# Fitting a minibinder to a bacterial DUF4160 protein

A phenylalanine sits in a loop near the C-terminal end of the target, a bacterial DUF4160 domain-containing protein, next to a helix that mixes acidic and hydrophobic side chains. An 86-residue minibinder was modelled against this surface. All structures here were computed, and each gain or loss in binding reflects a prediction model's assessment of the interface rather than a measurement.

Target sequence: MPTISMFYGIIIRMYCAPSEHEPPHIHAYYQEHKAILDIRKGELIAGNLPRKQLRLVLAWMEIHRDELLANWELAQRGETPFKIEPLK

Starting binder: MSRLVRNVLRMLAEGASYKRAKKYAEAALRANPSLKREFPDAMDVLEVLYRRPERFPAWARRKFGEEGWEELREDYEEFMRYLRSR

Backbone model:
């Protein structure tokens, strides 16, 4: 599962999982926390993050939504997602 | 609209192949219909960068105007530094 961005101790990853019928989503990791977030809706699907880190991830997702969707298209076709600029 | 082009430049500057950058641009257009509508000939940017990268500033000025070119200039210069260092 490739890492596509990393900022403020948060790691963002995207599965290259063919045949998945789930909405476009990413995985976020912070310390012992793991969360799954919906790219289109910009909201938590599963797991959790501390409130601050969740807000940072959601802001980053809003800024980079088009890039995340392009990455999802690549991942669904078996191509490695490209890296996206960290949140500044 | 220039964000697609900027991302292509960054990918190439980091060593991605033209083929991989082309796949990104195609995926971006499929995933984001408004981008495809605004920029129907977006794939031409990849042809210019592949065949005549030194001509890209003139092409970008014609396509995006001076302001659009200025948004791309730093990423273009980084790409050209990569090419010359190979």
């Amino acid at each position: 599962m490739p890492t596509i961005s990393m900022f403020y101790g948060i790691i963002i990853r995207m599965y290259c999982a063919p045949s998945e019928h789930e909405p476009p989503h990413i995985h976020a990791y912070y310390q012992e926390h793991k969360a799954i977030l919906d790219i289109r809706k910009g909201e938590l699907i599963a797991g959790n993050l501390p409130r601050k880190q969740l807000r940072l991830v959601l802001a980053w997702m809003e800024i980079h939504r088009d890039e995340l969707l392009a990455n999802w298209e690549l991942a669904q076709r078996g191509e490695t997602p490209f890296k996206i600029e960290p949140l500044k | 609209m220039s964000r697609l082009v900027r991302n292509v430049l960054r990918m190439l500057a980091e060593g991605a192949s033209y083929k991989r950058a082309k796949k990104y641009a195609e995926a971006a257009l499929r995933a984001n219909p408004s981008l495809k509508r605004e920029f129907p000939d977006a794939m031409d940017v990849l042809e210019v960068l592949y065949r005549r990268p030194e001509r890209f500033p003139a092409w970008a000025r014609r396509k995006f105007g001076e302001e659009g070119w200025e948004e791309l200039r730093e990423d273009y210069e980084e790409f050209m530094r990569y090419l010359r260092s190979r």

At the outset, the binder's first helix met the target loop at Phe82 and Glu85, while its second helix reached from that loop along the target helix. Each variant was built on, and compared with, the best design so far, which I call the working design.

## Ala31Gly

Binder Ala31, at the end of the second helix, rested against target Leu69. Under Ala31Gly, predicted binding was essentially unaffected, and alanine stayed. Glycine only grazed target Arg40, Leu69 and Glu73, suggesting that the methyl group had contributed little.

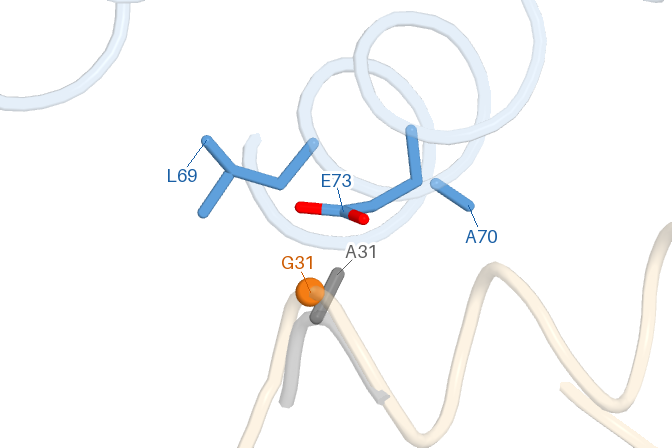
Ala31Gly, with the old side chain in gray, the new residue in orange and target Leu69, Ala70 and Glu73 in blue. Dashes in these pictures mark polar contacts in a single prediction; only those that persist from model to model count as bonds in the text.

## Asn32Ser

In the loop after the second helix, binder Asn32 lay against target Asp66 and hydrogen-bonded to its backbone. Think of Asn32Ser as a large downgrade to predicted binding. The model could not place this binder with confidence, so there were no new contacts to inspect. Serine may have been too short to reach the same backbone partner.

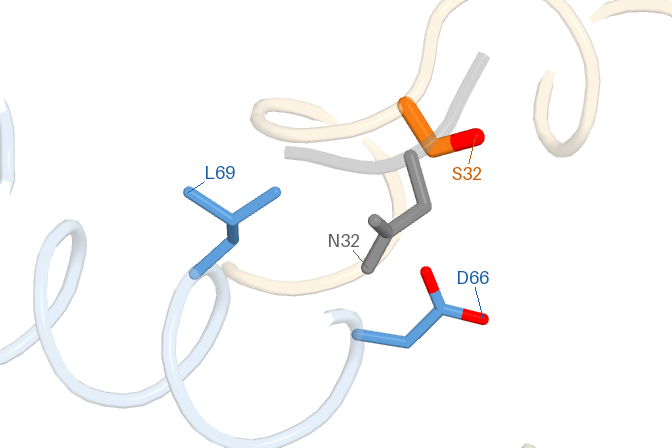
Asn32Ser, with target Asp66 and Leu69.

## Ala21Val

Ala21, in the binder's second helix, had no consistent contact with the target. According to the prediction, the Ala21Val variant bound better, and it became the working design. Valine itself only brushed target Phe82, but binder Ala16 now met that ring and binder Tyr24 reached target Leu74. The modest extra bulk probably helped by settling nearby residues against the target.

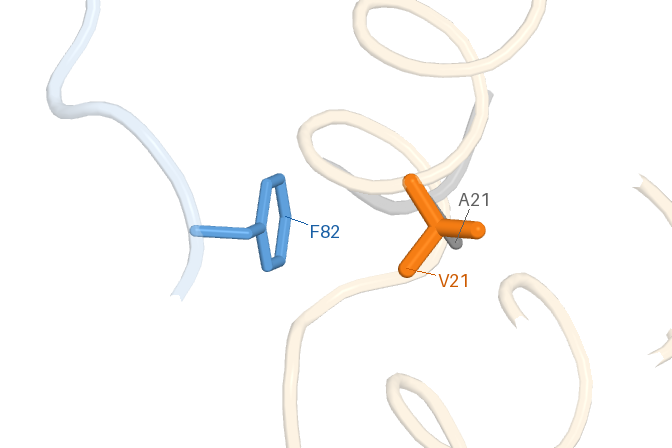
Ala21Val, with target Phe82.

## Met11Phe

Met11, on the binder's first helix, leaned on target Phe82. The Met11Phe variant was expected to bind more strongly than the working design, and it was carried forward. The new ring had the same partner, so the gain plausibly came from a better fit: phenylalanine offers a flat, rigid aromatic surface where methionine offers a flexible chain.

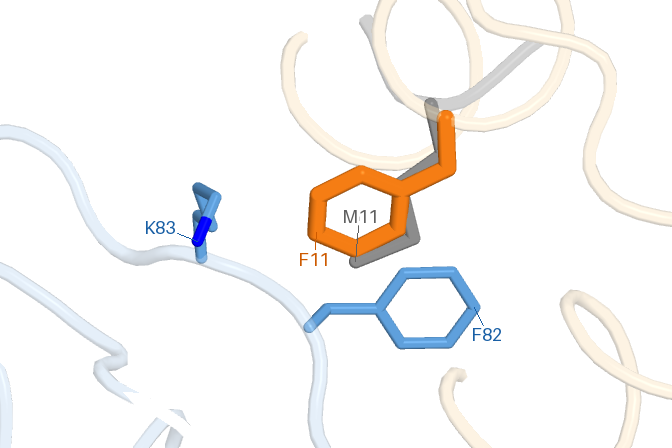
Met11Phe, with target Phe82 and Lys83.

## Arg30Gln

Binder Arg30, on the second helix, formed a salt bridge with target Glu73 while lying near the like charge of target Arg77. Carrying Arg30Gln, the binder was impaired in predicted binding, and arginine stayed. Glutamine found no lasting partner. In this background, losing the bridge may have cost more than relieving the repulsion repaid, though that balance could depend on the surrounding residues.

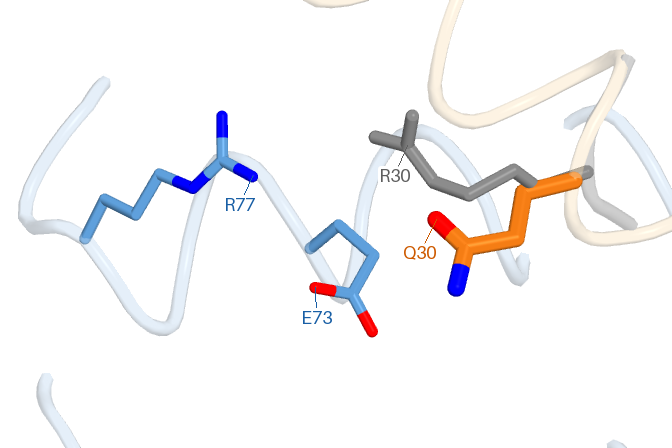
Arg30Gln, with target Glu73 and Arg77.

## Arg10Tyr/Ala31Met

Binder Arg10, on the first helix, lay against target Glu85, and binder Ala31 against target Leu69. Under Arg10Tyr/Ala31Met, modelled binding was better, and both changes entered the working design. Tyrosine kept the Glu85 contact, methionine spanned target Leu69 and Glu73, and binder Arg30 now also pressed against Glu73. Methionine's longer reach is an attractive explanation, but neither change was tested alone.

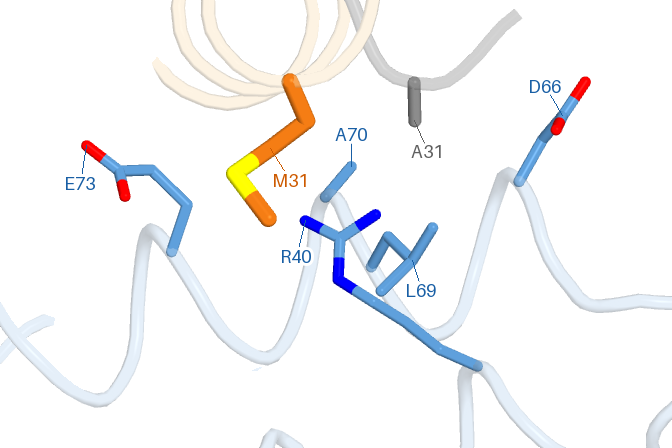
Ala31Met, with target Arg40, Asp66, Leu69, Ala70 and Glu73.

## Arg20Gln/Arg30Thr

On the second helix, binder Arg20 hydrogen-bonded to the backbone of target Thr80 and lay against Phe82, while binder Arg30 held its bridge to target Glu73. The double change amounted to a roughly neutral one for predicted binding and was not kept. Gln20 merely skimmed target Phe82, as Thr30 did target Glu73 and Arg77. The contacts do not explain why giving up both arginines cost so little.

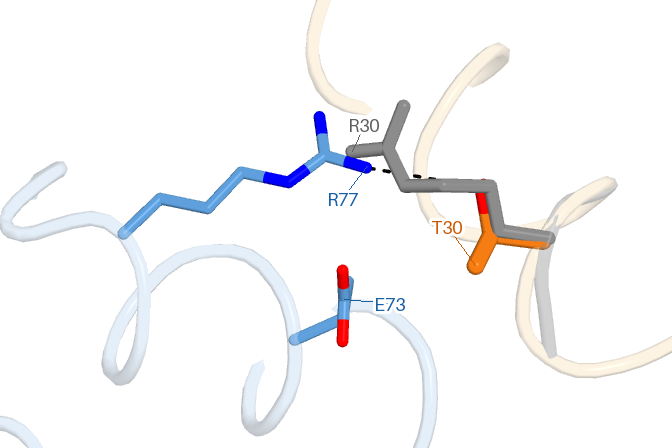
Arg30Thr, with target Glu73 and Arg77.

## Arg20Glu

Binder Arg20, with its contacts to target Thr80 and Phe82, was next changed alone. The prediction had the Arg20Glu variant binding worse than the working design. Glutamate lost the hydrogen bond and hardly reached Phe82. Glutamine had done likewise in the paired variant without a net penalty, so I suspect the negative charge, placed near a target loop that carries Glu79.

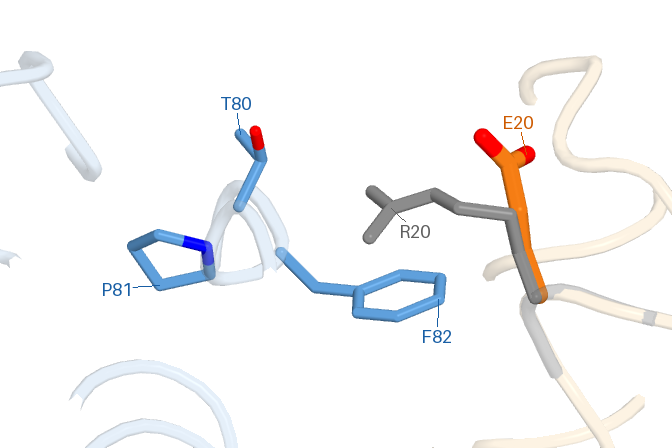
Arg20Glu, with target Thr80, Pro81 and Phe82.

## Phe11Leu

Binder Phe11 sat against the ring of target Phe82. The Phe11Leu variant was expected to show much weaker binding than the working design. Leucine still touched Phe82, and binder Tyr24 gained target Glu67, but packing was lost between binder Val21 and target Phe82 and between binder Lys23 and target Glu79. Hydrophobicity alone seemed insufficient, and the aromatic ring may have helped seat the binder along the loop.

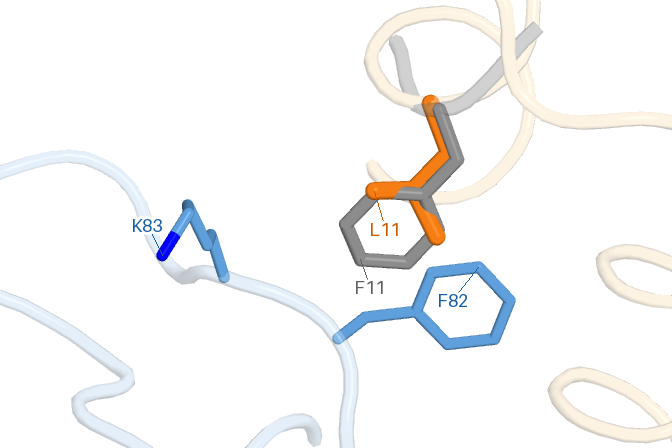
Phe11Leu, with target Phe82 and Lys83.

## Phe11Glu

The same binder ring, the partner of target Phe82, was then exchanged for glutamate. Carrying Phe11Glu, the binder was severely impaired in computed binding. No reliable arrangement of the complex emerged. A carboxylate is costly to strip of water and was probably a poor match for the target's nonpolar ring.

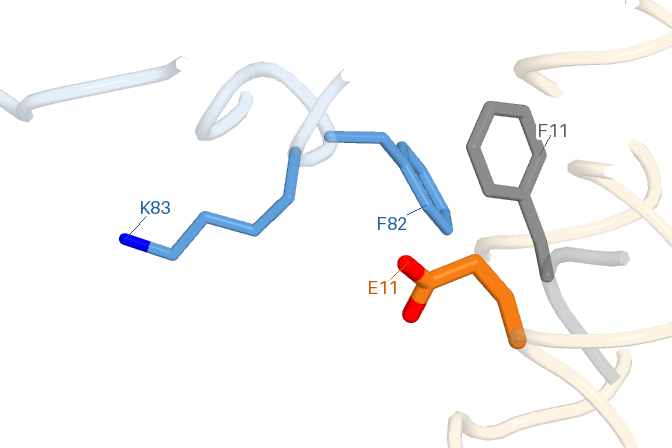
Phe11Glu, with target Phe82 and Lys83.

## Arg3Ser

Near the start of the first helix, binder Arg3 made a salt bridge with target Glu67. Under Arg3Ser, predicted binding was about the same, and arginine remained. Serine just brushed target Asp66, and Glu67 lost its hydrogen bond from binder Asn7 while gaining contact with binder Tyr24. Those polar links were apparently dispensable, or the new packing offset their loss.

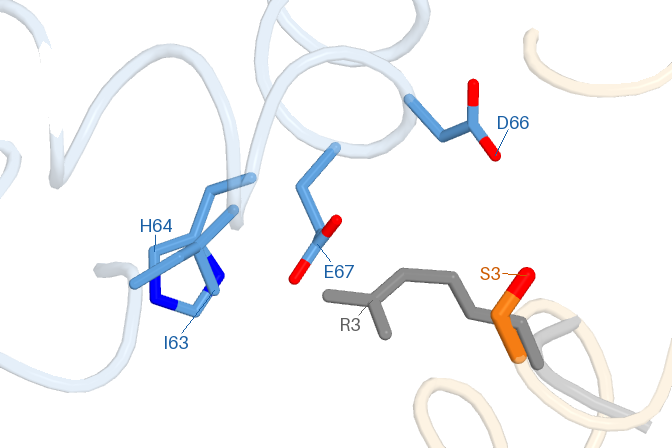
Arg3Ser, with target Ile63, His64, Asp66 and Glu67.

## Tyr24Ala

From the middle of the second helix, binder Tyr24 touched Ala70 and Leu74 on the target helix and Phe82 on the target loop. Think of Tyr24Ala as a major downgrade to modelled binding. The binder no longer had a trustworthy placement on the target, probably because a methyl group could not fill the space where the ring had joined the two halves of the site.

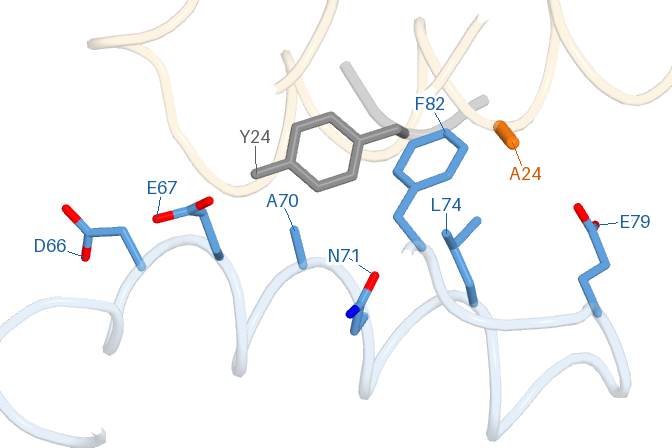
Tyr24Ala, with target residues including Glu67, Ala70, Leu74 and Phe82.

## Ala27Ile

One turn further along, binder Ala27 nestled against target Ala70, Glu73 and Leu74. According to the prediction, the Ala27Ile variant bound worse than the working design. Isoleucine kept those partners and added target Arg77, while binder Tyr10 reached target Ile84 and binder Met31 reached Ala70. Binder Arg30, however, lost its packing against Glu73. More contacts need not mean a better fit, and the branched side chain may have crowded the closely apposed helices.

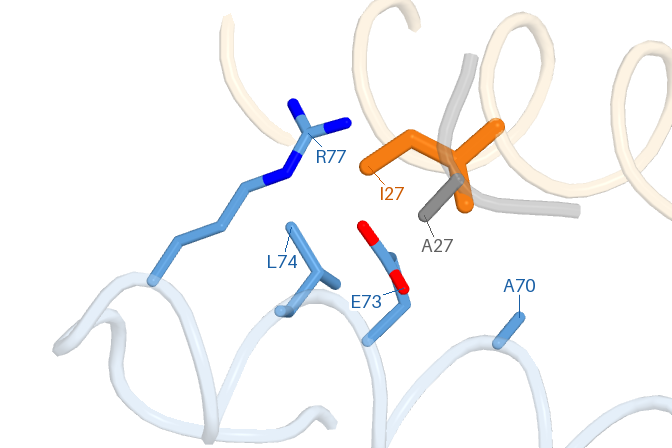
Ala27Ile, with target Ala70, Glu73, Leu74 and Arg77.

## Lys36Glu

Lys36, on the binder's third helix, had no persistent target contact. The Lys36Glu variant was predicted to show stronger binding, and it became the working design. Glutamate made no steady contact either. Elsewhere, binder Tyr24 gained target Glu67 and binder Asn32 gained a hydrogen bond to target Asp66. Binder Asn7 lost its hydrogen bond to Glu67, and binder Val21 and Lys23 lost their packing against target Phe82 and Glu79, respectively. The effect was presumably indirect, and these shifts do not clearly account for it.

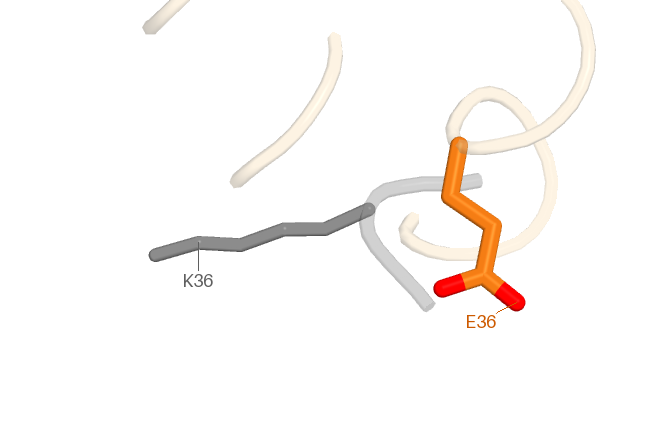
Lys36Glu, with no target residue near enough to be drawn.

## Arg6Trp/Lys23Leu

Binder Arg6, on the first helix, had no regular target partner, whereas binder Lys23, on the second, formed a salt bridge with target Glu79. Carrying Arg6Trp/Lys23Leu, the binder fell far below the working design in predicted binding. Tryptophan found no partner, and leucine lay against target Leu74 and Arg77. Binder Lys19 took over the Glu79 bridge and binder Arg20 settled against target Glu79 and Thr80, but binder Asn7 and Tyr24 lost target Glu67, and binder Tyr10 lost target Glu85. The binder may have shifted on the site, and either change could have been responsible.

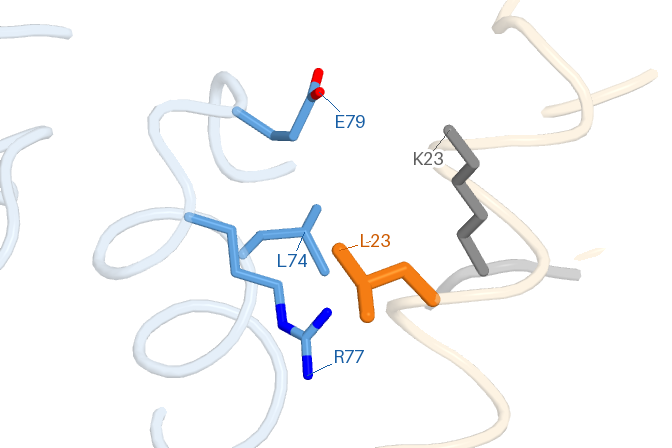
Lys23Leu, with target Leu74, Arg77 and Glu79.

## Phe11Asp/Ala28Lys

Binder Phe11 rested on target Phe82, while Ala28, on the binder's second helix, scarcely reached target Ala70. Under Phe11Asp/Ala28Lys, computed binding was worse. Aspartate still touched Phe82, and lysine lay against target Glu67 and Ala70. Among other shifts, binder Tyr24 gained a hydrogen bond to the Glu67 backbone, binder Arg3 lost its salt bridge, and binder Ala27 lost target Glu73 and Leu74. Removing the ring probably hurt again. Lysine may have softened the loss, but it was never tested alone.

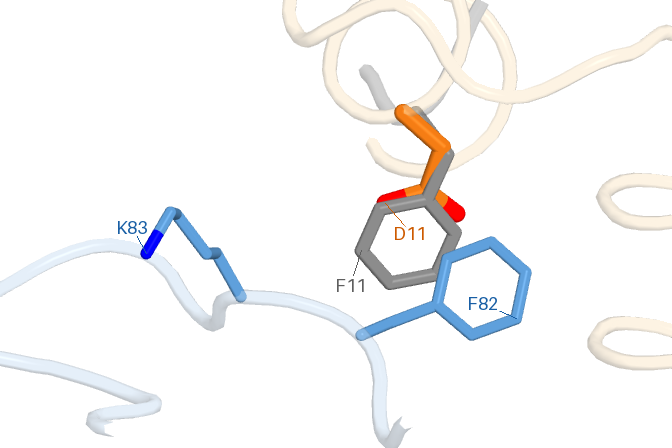
Phe11Asp, with target Phe82 and Lys83.

## Ala16Ile/Arg20Tyr

Binder Ala16, in the loop between the first two helices, touched target Phe82, as did binder Arg20, which also hydrogen-bonded to the backbone of target Thr80. Ala16Ile/Arg20Tyr came out as a steep downgrade to predicted binding. The model found no convincing placement for the binder. Two bulky replacements may have overcrowded Phe82, although their effects could not be separated.

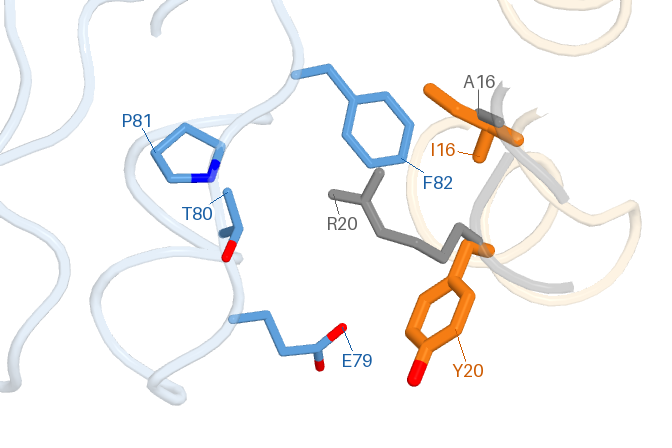
Ala16Ile/Arg20Tyr, with target Glu79, Thr80, Pro81 and Phe82.

## Val21Met

Binder Val21 made only glancing contact with target Phe82. According to the prediction, the Val21Met variant bound far worse than the working design. Methionine actually made fuller contact with Phe82, so lost contact was not the explanation. Since valine had outperformed alanine, this position may have suited a compact, branched group, with a longer chain disturbing the arrangement around the ring.

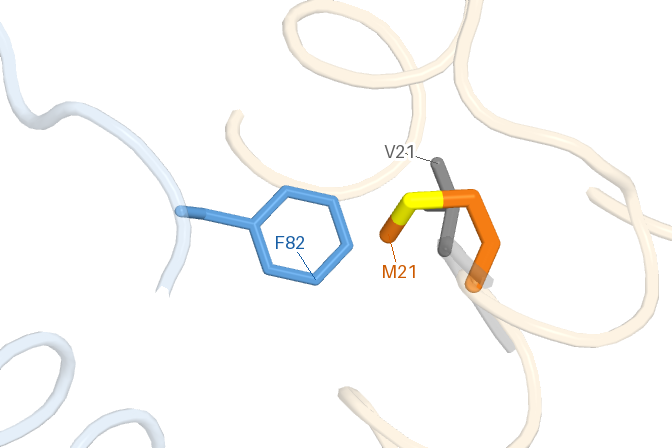
Val21Met, with target Phe82.

## Arg10Tyr/Met11Phe/Ala21Val/Ala31Met/Lys36Glu

The best design overall was the one established by Lys36Glu, which carried these five changes. Its predicted binding was far better than that of the starting binder, and its interface was modelled with confidence.

Final binder: MSRLVRNVLYFLAEGASYKRVKKYAEAALRMNPSLEREFPDAMDVLEVLYRRPERFPAWARRKFGEEGWEELREDYEEFMRYLRSR

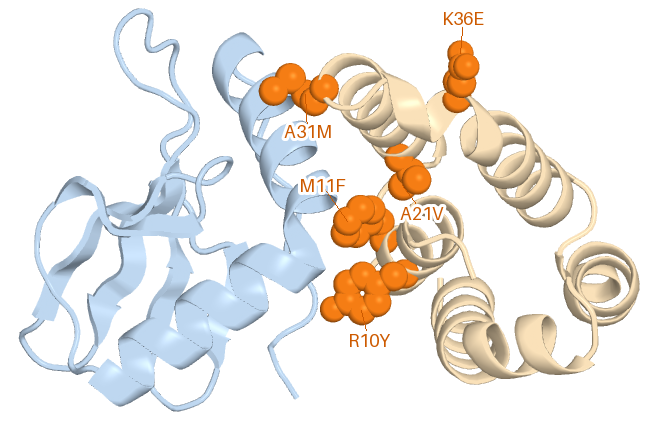
The whole final complex, with the target in pale blue, the binder in pale orange and the side chains that differ from the start as orange spheres.

The predictions favored a closely fitted enclosure for target Phe82. That meant an aromatic ring at binder position 11, a compact valine at 21, and Tyr24 linking the target's loop to its helix, with binder Ala16 and Arg20 alongside. Against the target helix, they favored a small residue at binder position 27 and Asn32 hydrogen-bonding to target Asp66. Binder Tyr10 and Met31 were favored as a pair, and Glu36 for reasons that remained unclear.

The binder's Arg3, Lys23 and Arg30 paired with target Glu67, Glu79 and Glu73, respectively, but the case for these salt bridges was less firm. Arg3 was replaceable, Lys23 was never changed alone, and Arg30 gave mixed results. The predictions argued against leucine or an acid at binder position 11, a negative charge at 20, methionine at 21, a bulky branched group at 27, and trimming either Tyr24 or Asn32.